# Minibinder design against a Loigolactobacillus universal stress protein

The target is a universal stress protein from Loigolactobacillus.

Target sequence: MVEKVQEYQTILVGIDGSEQAKKAFEKAVETAERNKAKLIIAYVVENQAYTTADFASTGVEIAVTDVADQKRMLQGYLEKAKKVGIKEVQTVLAFGSPRQLMSRQLPKQYHIDLIIVGQSGLNAVERFMMGSVSAAITRDAPCDVLIVRSK

Starting binder sequence: MAILRVVYFEGDDDVELLLFLRLPDGRLVAEFDVETGEARPYPDFDVSVLSLRRDEDGRVISAEFAVEPRR

The predicted pose of the binder on its target:
């Protein structure tokens, strides 16, 4: 039995404001253009303080996170993708575990068939090592994963 | 059994692209280095690159793969 998978239809790119994520976004736009794919641009806010407060205290403490900068960043990426000519593009600001959101929840919700992320969390000496979130995504995702890293 | 996948990417001088290739059922079969055009199969699979399309600068822009379980 031979099965041919021709093109990616829906691409998820993760961003976090780093230069690696910026490069991952640039490749995601190029890949979406070539595949005529829908592009989902996601920023995950990991709320560690909120989670810790829930387990450590008797009261609910919600970490007050000002996400205005993250929303501006996503809007900027959205506009860049539209200028290149990506016909279907949207942004997602999500809260929770980056691993679970990027490798399970968002791929299921948006029917993602390619996830694009940068190599993160490492200095230049360790450029061959993947950050823990990126490594978890490559292991746990239900679809292809493209890692974008600096030379 | 053989599975063909056509992948569209554009190479770049300042980044490396590493594709973690999966079967439709989610099984991870290979790591594909987009710059070199080389696939490194995981132990349970034989993976061959059937074709590579390159731009004028020699950068890989698409690839097709044959994937067979190793038994």
């Amino acid at each position: 039995m031979v099965e041919k998978v021709q093109e990616y239809q829906t691409i998820l790119v993760g961003i976090d404001g780093s230069e690696q994520a910026k490069k991952a976004f640039e490749k995601a736009v190029e890949t979406a253009e070539r595949n005529k794919a829908k592009l989902i641009i996601a920023y995950v806010v990991e709320n560690q303080a909120y989670t810790t407060a829930d387990f450590a205290s008797t009261g609910v403490e919600i970490a007050v996170t000002d996400v205005a900068d993250q929303k501006r960043m996503l809007q900027g990426y959205l506009e860049k993708a539209k200028k290149v000519g990506i016909k279907e593009v949207q942004t997602v600001l999500a809260f929770g575990s980056p691993r679970q959101l990027m490798s399970r929840q968002l791929p299921k919700q948006y029917h993602i068939d390619l996830i694009i992320v940068g190599q993160s969390g490492l200095n230049a000496v360790e450029r061959f090592m993947m950050g823990s979130v990126s490594a978890a995504i490559t292991r746990d995702a239900p679809c292809d994963v493209l890692i974008v890293r600096s030379k | 059994m053989a599975i063909l996948r056509v992948v569209y990417f554009e190479g770049d001088d300042d980044v490396e692209l590493l594709l973690f290739l999966r079967l439709p059922d989610g099984r991870l079969v290979a790591e594909f280095d987009v710059e070199t055009g080389e696939a490194r199969p995981y132990p349970d699979f034989d993976v061959s690159v059937l074709s590579l399309r390159r731009d004028e600068d020699g950068r890989v822009i698409s690839a097709e793969f044959a994937v067979e379980p190793r038994r």

All structures and binding outcomes here are computational estimates, and none has been measured.

1. The first step applies R5Y+F9Y to the starting binder, which serves as the template. Binder R5, in strand 1, packs against target V5, while loop residue F9 only grazes target T31 and R34. Against the target, the variant is predicted to perform far worse than the template. It cannot be placed reliably, so no new contacts explain the loss, and either tyrosine could be responsible.

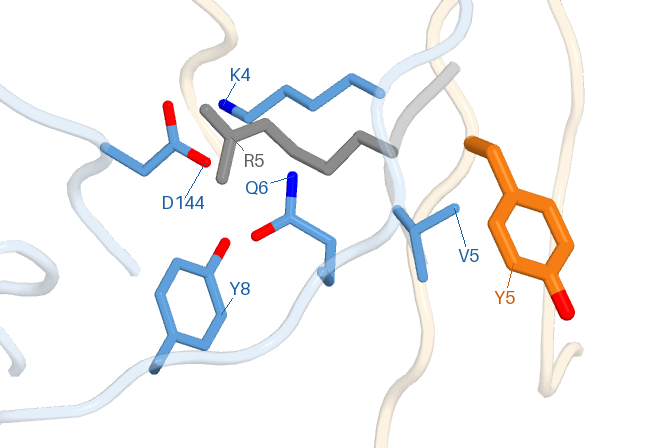
Binder R5Y near target K4, V5 and D144, with the old side chain in gray, the new one in orange and target residues in blue. Only one of the repeated predictions is pictured each time, with dashes for its possible hydrogen bonds; the text goes by what most predictions agree on, which may be fewer bonds.

2. L17K+L21R puts positive charges into binder strand 2. L17 lies against target K27, L146 and V148, and L21 lightly touches target D144. Predicted affinity after these mutations is greatly reduced, and the binding arrangement becomes uncertain. A lysine may be poorly suited to a nonpolar patch beside target K27, though its effect cannot be separated from that of L21R.

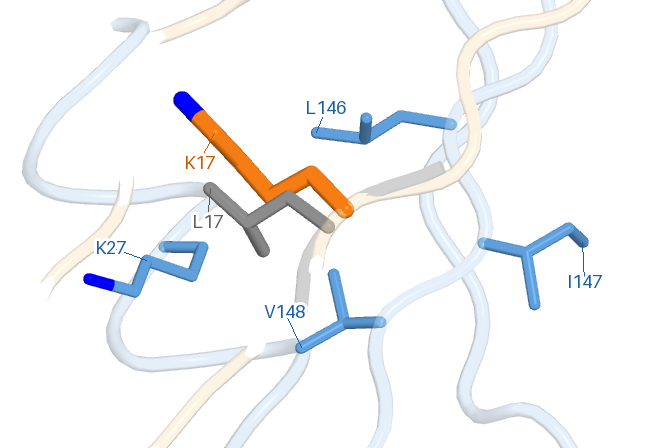
Binder L17K with target K27, L146, I147 and V148.

3. D13W+R22Y introduces two aromatic side chains. Binder D13 has a backbone hydrogen bond with target K151. Binder R22 hydrogen-bonds to the backbone of target T138, R139, A141 and C143, and also has a backbone hydrogen bond with D144. Following the change, the modelled complex is far less stable and has no dependable geometry. A tyrosine hydroxyl cannot bridge several carbonyls as a guanidinium group can, which makes R22Y a plausible cause, although D13W may contribute.

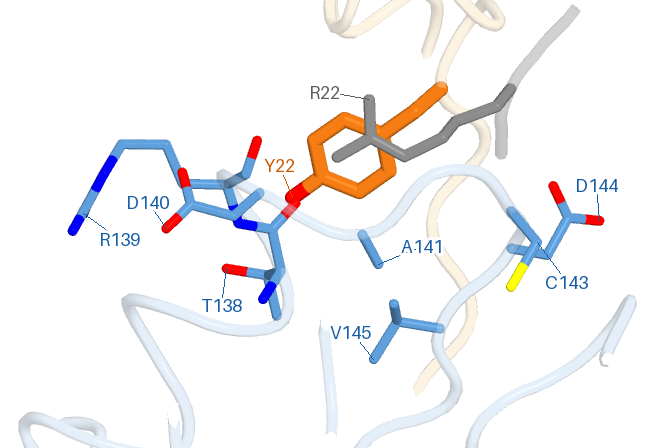
Binder R22Y, overlaid on the template's pose, with target T138, R139, A141 and C143.

4. M1L+L4E alters the binder's N-terminus, where M1 brushes the target's own M1 and L4 rests against target K4. The computed binding verdict is much worse. The prediction does not settle on a placement, and the old contacts offer little explanation, since a glutamate might have been expected to suit a neighbouring lysine.

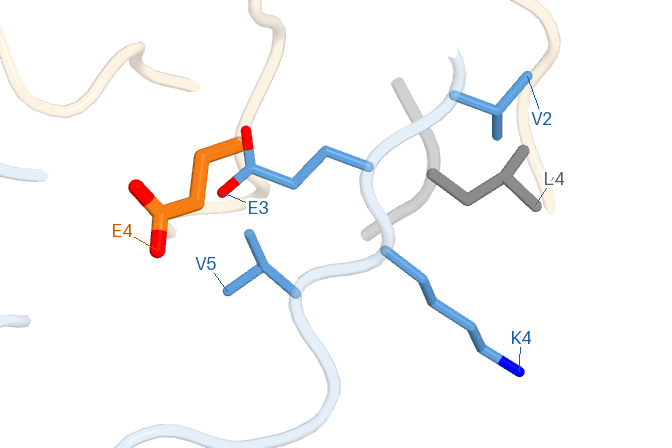
Binder L4E, overlaid on the template's pose, with target V2, E3, K4 and V5.

5. The next step is V6F+D12A+E35V. Binder V6 grazes target Q6, and binder E35 forms a salt bridge with target K151. Binder D12 pairs with target K27, sits near the like-charged E30 and has a backbone hydrogen bond with K151. The variant is predicted to perform worse than the template. F6 only skims target E7 and N35, A12 skims K27, and V35 has no consistent partner. Binder L17 also loses its packing on target L146. The likely cost is giving up salt bridges without gaining nonpolar packing in return.

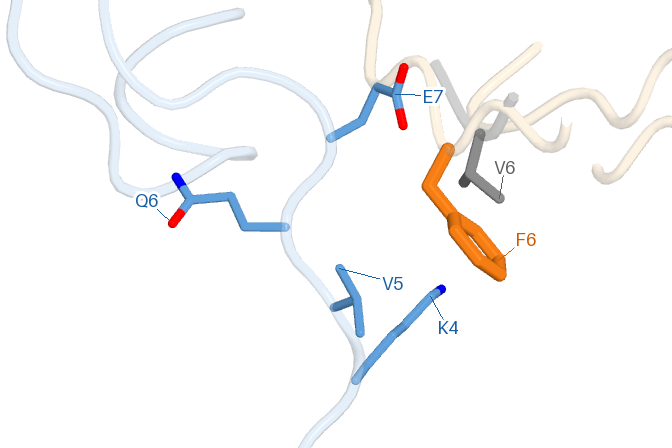
Binder V6F with target K4, V5, Q6 and E7.

6. R22A+V34T shortens the binder arginine that bonds to the target backbone between T138 and C143, and adds a hydroxyl at binder position 34, which lightly contacts target L146. Expected affinity falls sharply, and no reliable complex emerges. Alanine has no side-chain hydrogen-bond donors, so loss of the arginine's network is the likelier cause, though V34T is not tested alone.

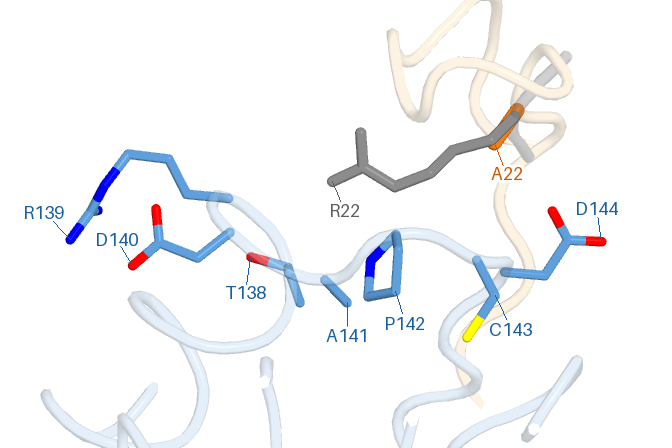
Binder R22A, overlaid on the template's pose, with target T138, R139, A141 and C143.

7. F9V+V15Y removes one ring from the binder and adds another. F9 has marginal contact with target T31 and R34, while V15, in strand 2, packs against target K23 and V148. The complex is predicted to be more stable, and the variant becomes the template. Y15 keeps the valine's partners and extends to target R149 and S150, while V9 just touches target Y8 and T31. Binder E10 gains packing on target E30, but binder R5 loses its packing on V5, and binder D14 its bonds to K23 and K151. The ring's broader contact probably outweighs these losses, though F9V may share the credit.

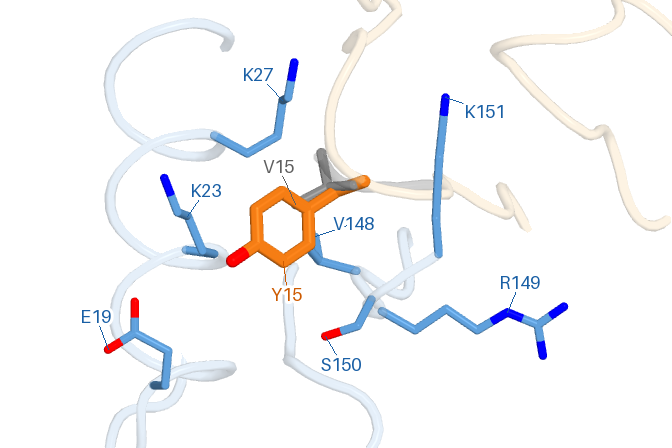
Binder V15Y with target K23, V148, R149 and S150.

8. Y8T+R22T places threonine at two binder positions. Y8 packs against target E7 and R34 and has a backbone hydrogen bond with N35, while R22 holds the target backbone from T138 to C143. Binding is computed to worsen greatly, leaving the binder's position unresolved. Threonine can donate a hydrogen bond but is probably too short to stand in for R22. The share due to Y8T is unknown.

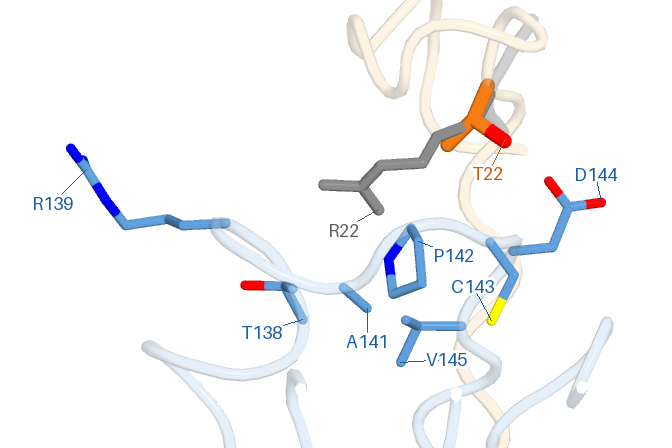
Binder R22T, overlaid on the template's pose, with target T138, R139, A141 and C143.

9. D12P+L19M changes a binder loop residue that forms a salt bridge with target K27 and a strand 2 residue that rests on target L146. In the prediction, this variant performs far worse than the template, and its contacts cannot be assigned with confidence. Proline removes a charge and restricts the backbone, which could disturb the loop, but a poor fit of methionine is also possible.

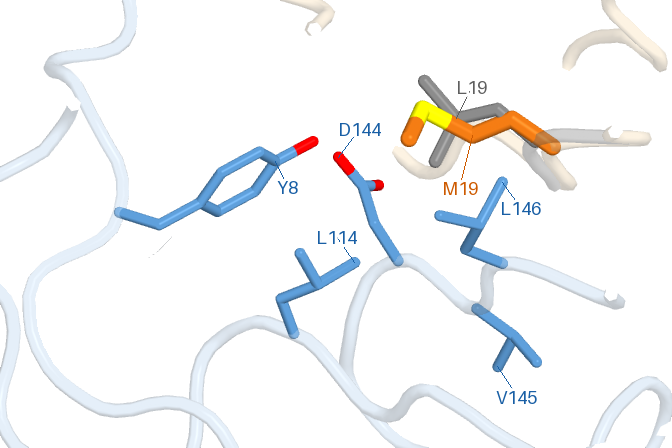
Binder L19M with target Y8, L114 and L146.

10. L19V+E35N shortens the binder side chain on target L146 and neutralizes the one paired with target K151. Predicted affinity is essentially unchanged, so the template stays. V19 still packs on L146, now joined by binder L17, while N35 only brushes K151. This suggests that a smaller aliphatic residue suffices at position 19 and that the E35 salt bridge is dispensable, unless the two effects cancel.

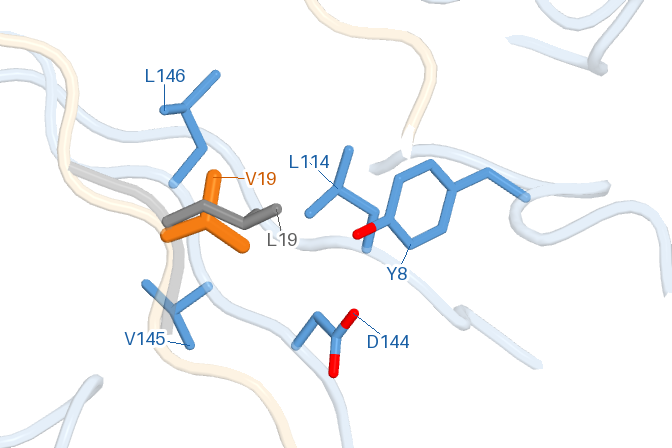
Binder L19V with target Y8, L114 and L146.

11. E10R+D13P replaces two acids in the binder loop before strand 2. E10 forms a salt bridge with target R34 and a backbone hydrogen bond with K27, and lies against the like-charged E30. D13 has a backbone hydrogen bond with target K151. Following these mutations, the modelled complex is more stable, and both are carried into the template. R10 now forms a salt bridge with target E30. Both positions keep their backbone bonds, although binder G11 loses its bond to K27. Turning repulsion from E30 into attraction is a likely benefit, and proline may also help by stiffening the loop.

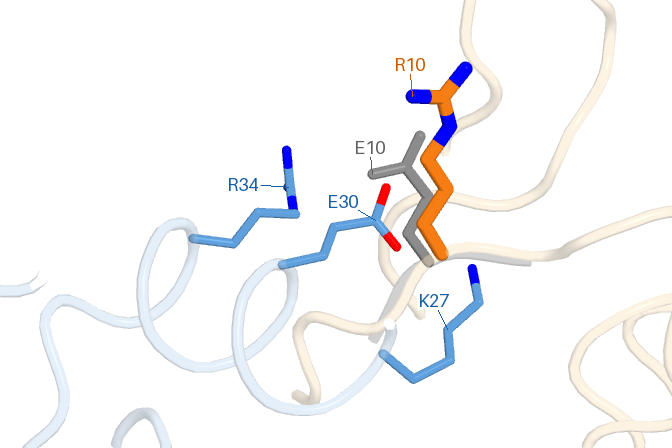
Binder E10R with target K27, E30 and R34.

12. V7S+Y8G+L19V makes three binder side chains smaller. V7 packs against target Y8, and L19 against target L146. The binder's own Y8 rests on target E7 and has a backbone hydrogen bond with N35. The predicted verdict is improved binding, and this becomes the template. S7 packs against target E7 and Y8 and bonds to N35 through both backbone and side chain. G8 makes a backbone hydrogen bond with target T31, and V19 stays on L146. Elsewhere, binder R5 loses a salt bridge with target D144, binder I61 loses a backbone bond to target R34, and binder R10 comes near that same arginine. Since L19V was part of a neutral pair in step 10, the gain probably comes from positions 7 and 8, where small residues may let the loop hydrogen-bond more closely to the target helix.

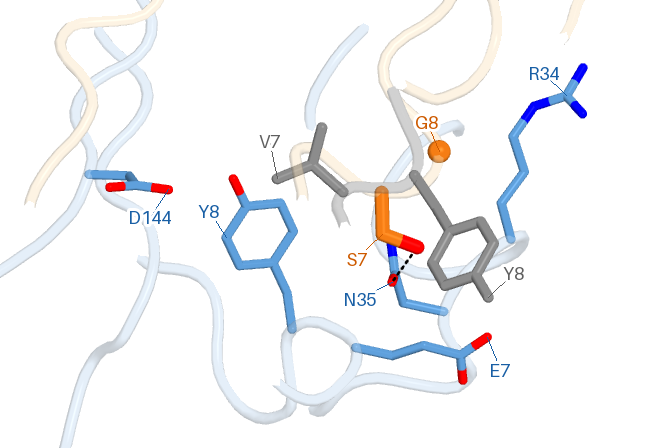
Binder V7S+Y8G with target E7, Y8, R34 and N35.

13. E16W+R22Y sets aromatic residues near both ends of binder strand 2. E16 pairs with target R149 through a backbone hydrogen bond and a salt bridge, and also contacts K151. R22 bonds to the backbone of target T138, R139 and A141. Computed affinity is greatly reduced, with no trustworthy docking arrangement. Both mutations remove charged groups with specific partners, so either could account for the loss.

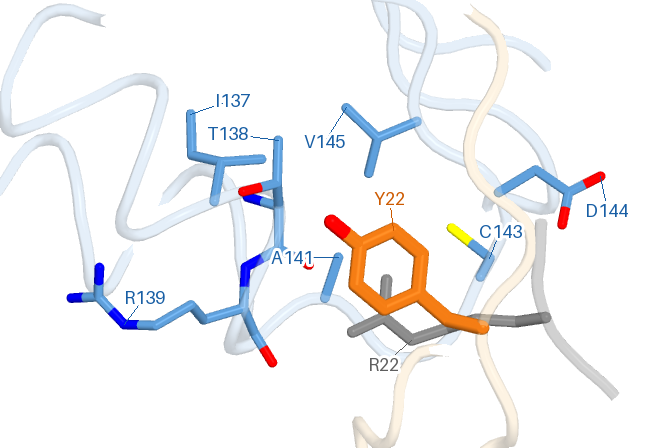
Binder R22Y, overlaid on the template's pose, with target T138, R139, A141 and C143.

14. In Y15D+L28H, binder Y15 starts out lying across target K23, R149 and S150, and binder L28 scarcely reaches target T138. The resulting complex is predicted to be far less stable, and its structure is uncertain. Aspartate might seem to suit these basic neighbours, but position 15 may depend more on packing surface than on charge. L28H could also play a part.

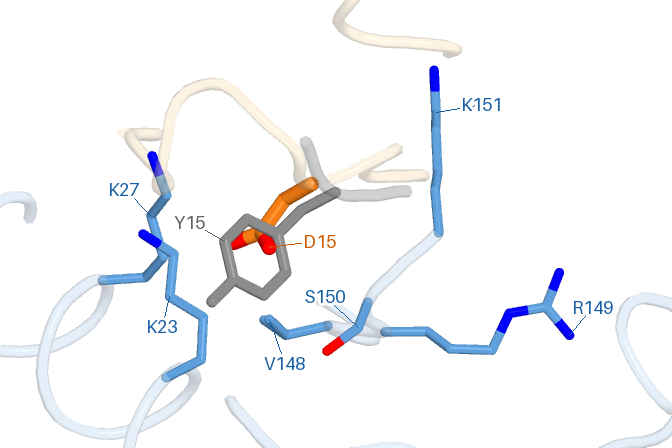
Binder Y15D, overlaid on the template's pose, with target K23, V148, R149 and S150.

15. A2G+R5N+P13K changes binder residues with only glancing contacts: A2 with target E3, R5 with target V5, E7, Y8 and D144, and P13 with target K151. The modelled verdict is much weaker binding, with no well-defined pose. Such light contacts do not explain the result. One possibility is that glycine and asparagine weaken strand 1 while removal of the proline loosens the loop.

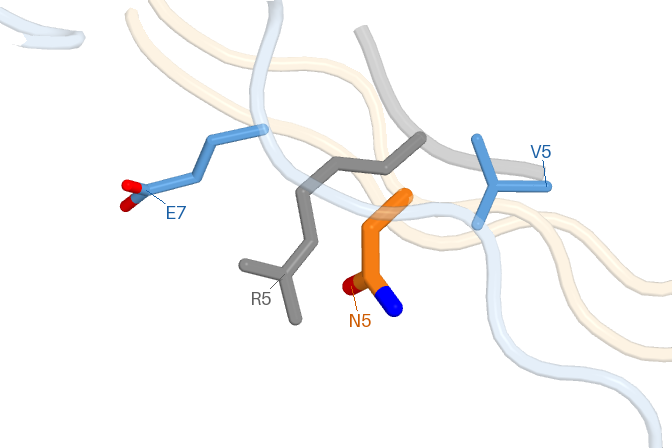
Binder R5N, overlaid on the template's pose, with target V5 and E7.

16. Y15F+E16D removes the hydroxyl from the binder ring on target K23, R149 and S150, and shortens the acid paired with R149. The variant is predicted to perform on par with the template, which is retained. F15 packs against target K23, V148 and S150, and D16 keeps the backbone bond and salt bridge to R149. Packing on target L146 shifts from binder V19 to L17. The ring and the negative charge appear to matter more than the hydroxyl or the acid's length.

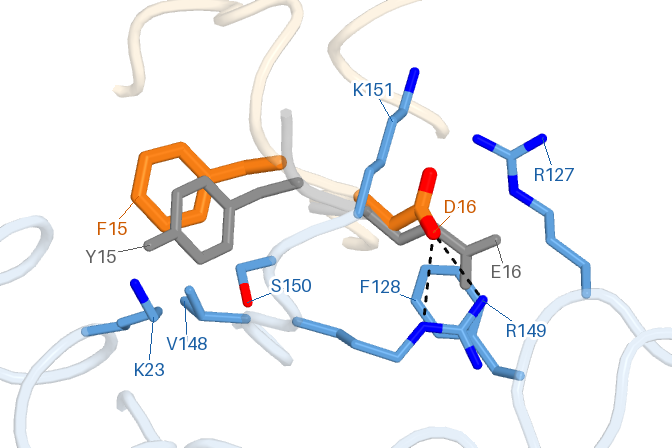
Binder Y15F+E16D with target K23, V148, R149, S150 and K151.

17. G8I+R22E adds a branched side chain where the binder has a backbone hydrogen bond with target T31, and reverses the charge facing the backbone of target T138, R139 and A141. Predicted affinity drops steeply, and the binder cannot be positioned with confidence. Glutamate cannot donate the hydrogen bonds that those carbonyls accept, and isoleucine may crowd the loop against the helix, so both are plausible causes.

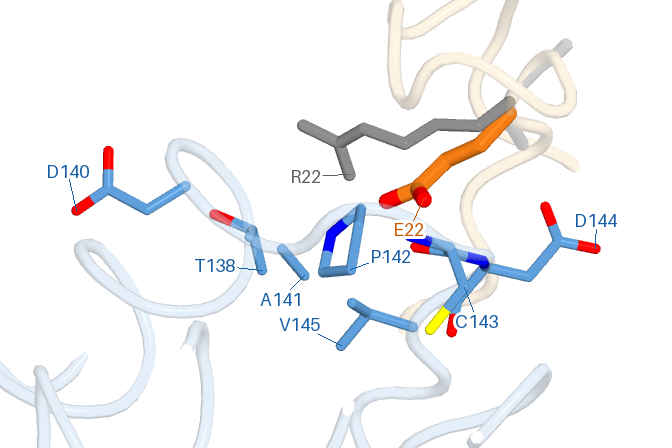
Binder R22E, overlaid on the template's pose, with target T138, A141, C143 and D144.

18. L17Y+L21M+I61V exchanges three aliphatic binder residues. L17 packs against target K27 and V148, whereas L21 and I61 only graze target D144 and R34, respectively. The variant is expected to perform far worse than the template, and it yields no reliable contacts to inspect. Position 17 is the most engaged of the three, and tyrosine may be too bulky or polar there. As in step 2, however, position 21 changes with it.

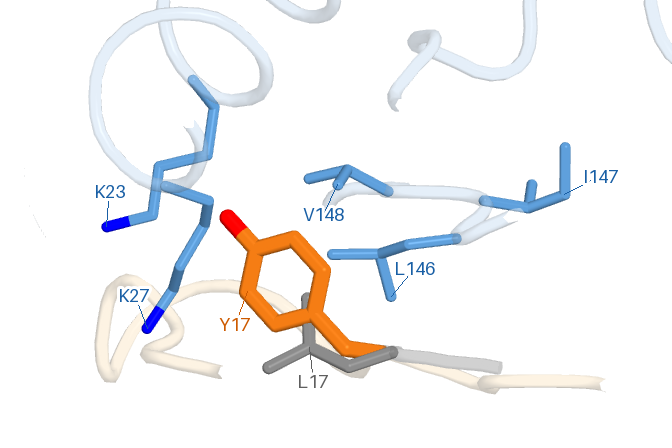
Binder L17Y, overlaid on the template's pose, with target K23, K27, L146 and V148.

19. D12E+L18K lengthens the binder acid that now forms a salt bridge with target K23, and puts a charge on the residue whose backbone pairs with target I147. Following the change, the computed complex is far less stable, and its arrangement is unclear. Lysine could in principle keep the backbone bond, so the old contacts give no direct explanation. A charge beside the nonpolar I147 may be costly, or the longer acid may fit the loop poorly.

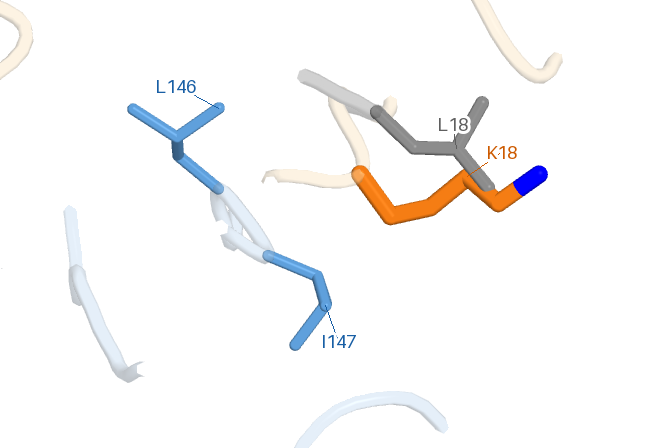
Binder L18K, overlaid on the template's pose, with target L146 and I147.

The best design overall is the template from step 12, carrying V7S+Y8G+F9V+E10R+D13P+V15Y+L19V. It is predicted to bind far better than the starting binder, and its interface is modelled with confidence.

Final binder sequence: MAILRVSGVRGDPDYELLVFLRLPDGRLVAEFDVETGEARPYPDFDVSVLSLRRDEDGRVISAEFAVEPRR

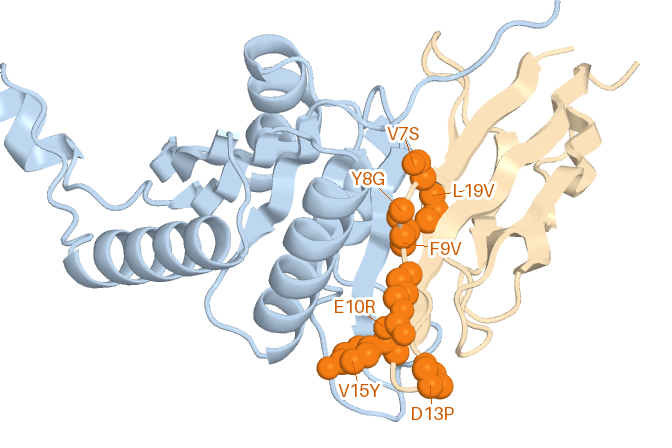
The whole final complex, with the target in pale blue, the binder in pale orange and side chains that differ from the start as orange spheres.

The predictions favor a binder whose strand 2 pairs with the target's C-terminal strand, with backbone hydrogen bonds from binder D14, E16, L18 and F20 to target K151, R149, I147 and V145. Because mutations always come in groups, the side-chain preferences are inferences. Along this binder strand they point to an aromatic ring at 15, either acid at 16 for target R149, leucine at 17 and 18, and leucine or valine at 19 for target L146. Binder F20 packs against target T138 and I147 but is never varied. Arginine is favored at 22, where it bonds to the target backbone around T138 to A141, and every variant lacking it fares far worse.

Along the target helix from K23 to N35, the predictions favor small binder residues, S7 and G8, that allow hydrogen bonding to N35 and T31. They also favor arginine at binder position 10 beside target E30, aspartate at 12 near target K23 or K27, and proline at 13. They argue against replacing binder R22, placing aspartate at 15 or lysine at 17 or 18, and enlarging 17 to tyrosine. They also suggest caution with the binder's first five residues, where mutations accompany large predicted losses despite modest contact with the target.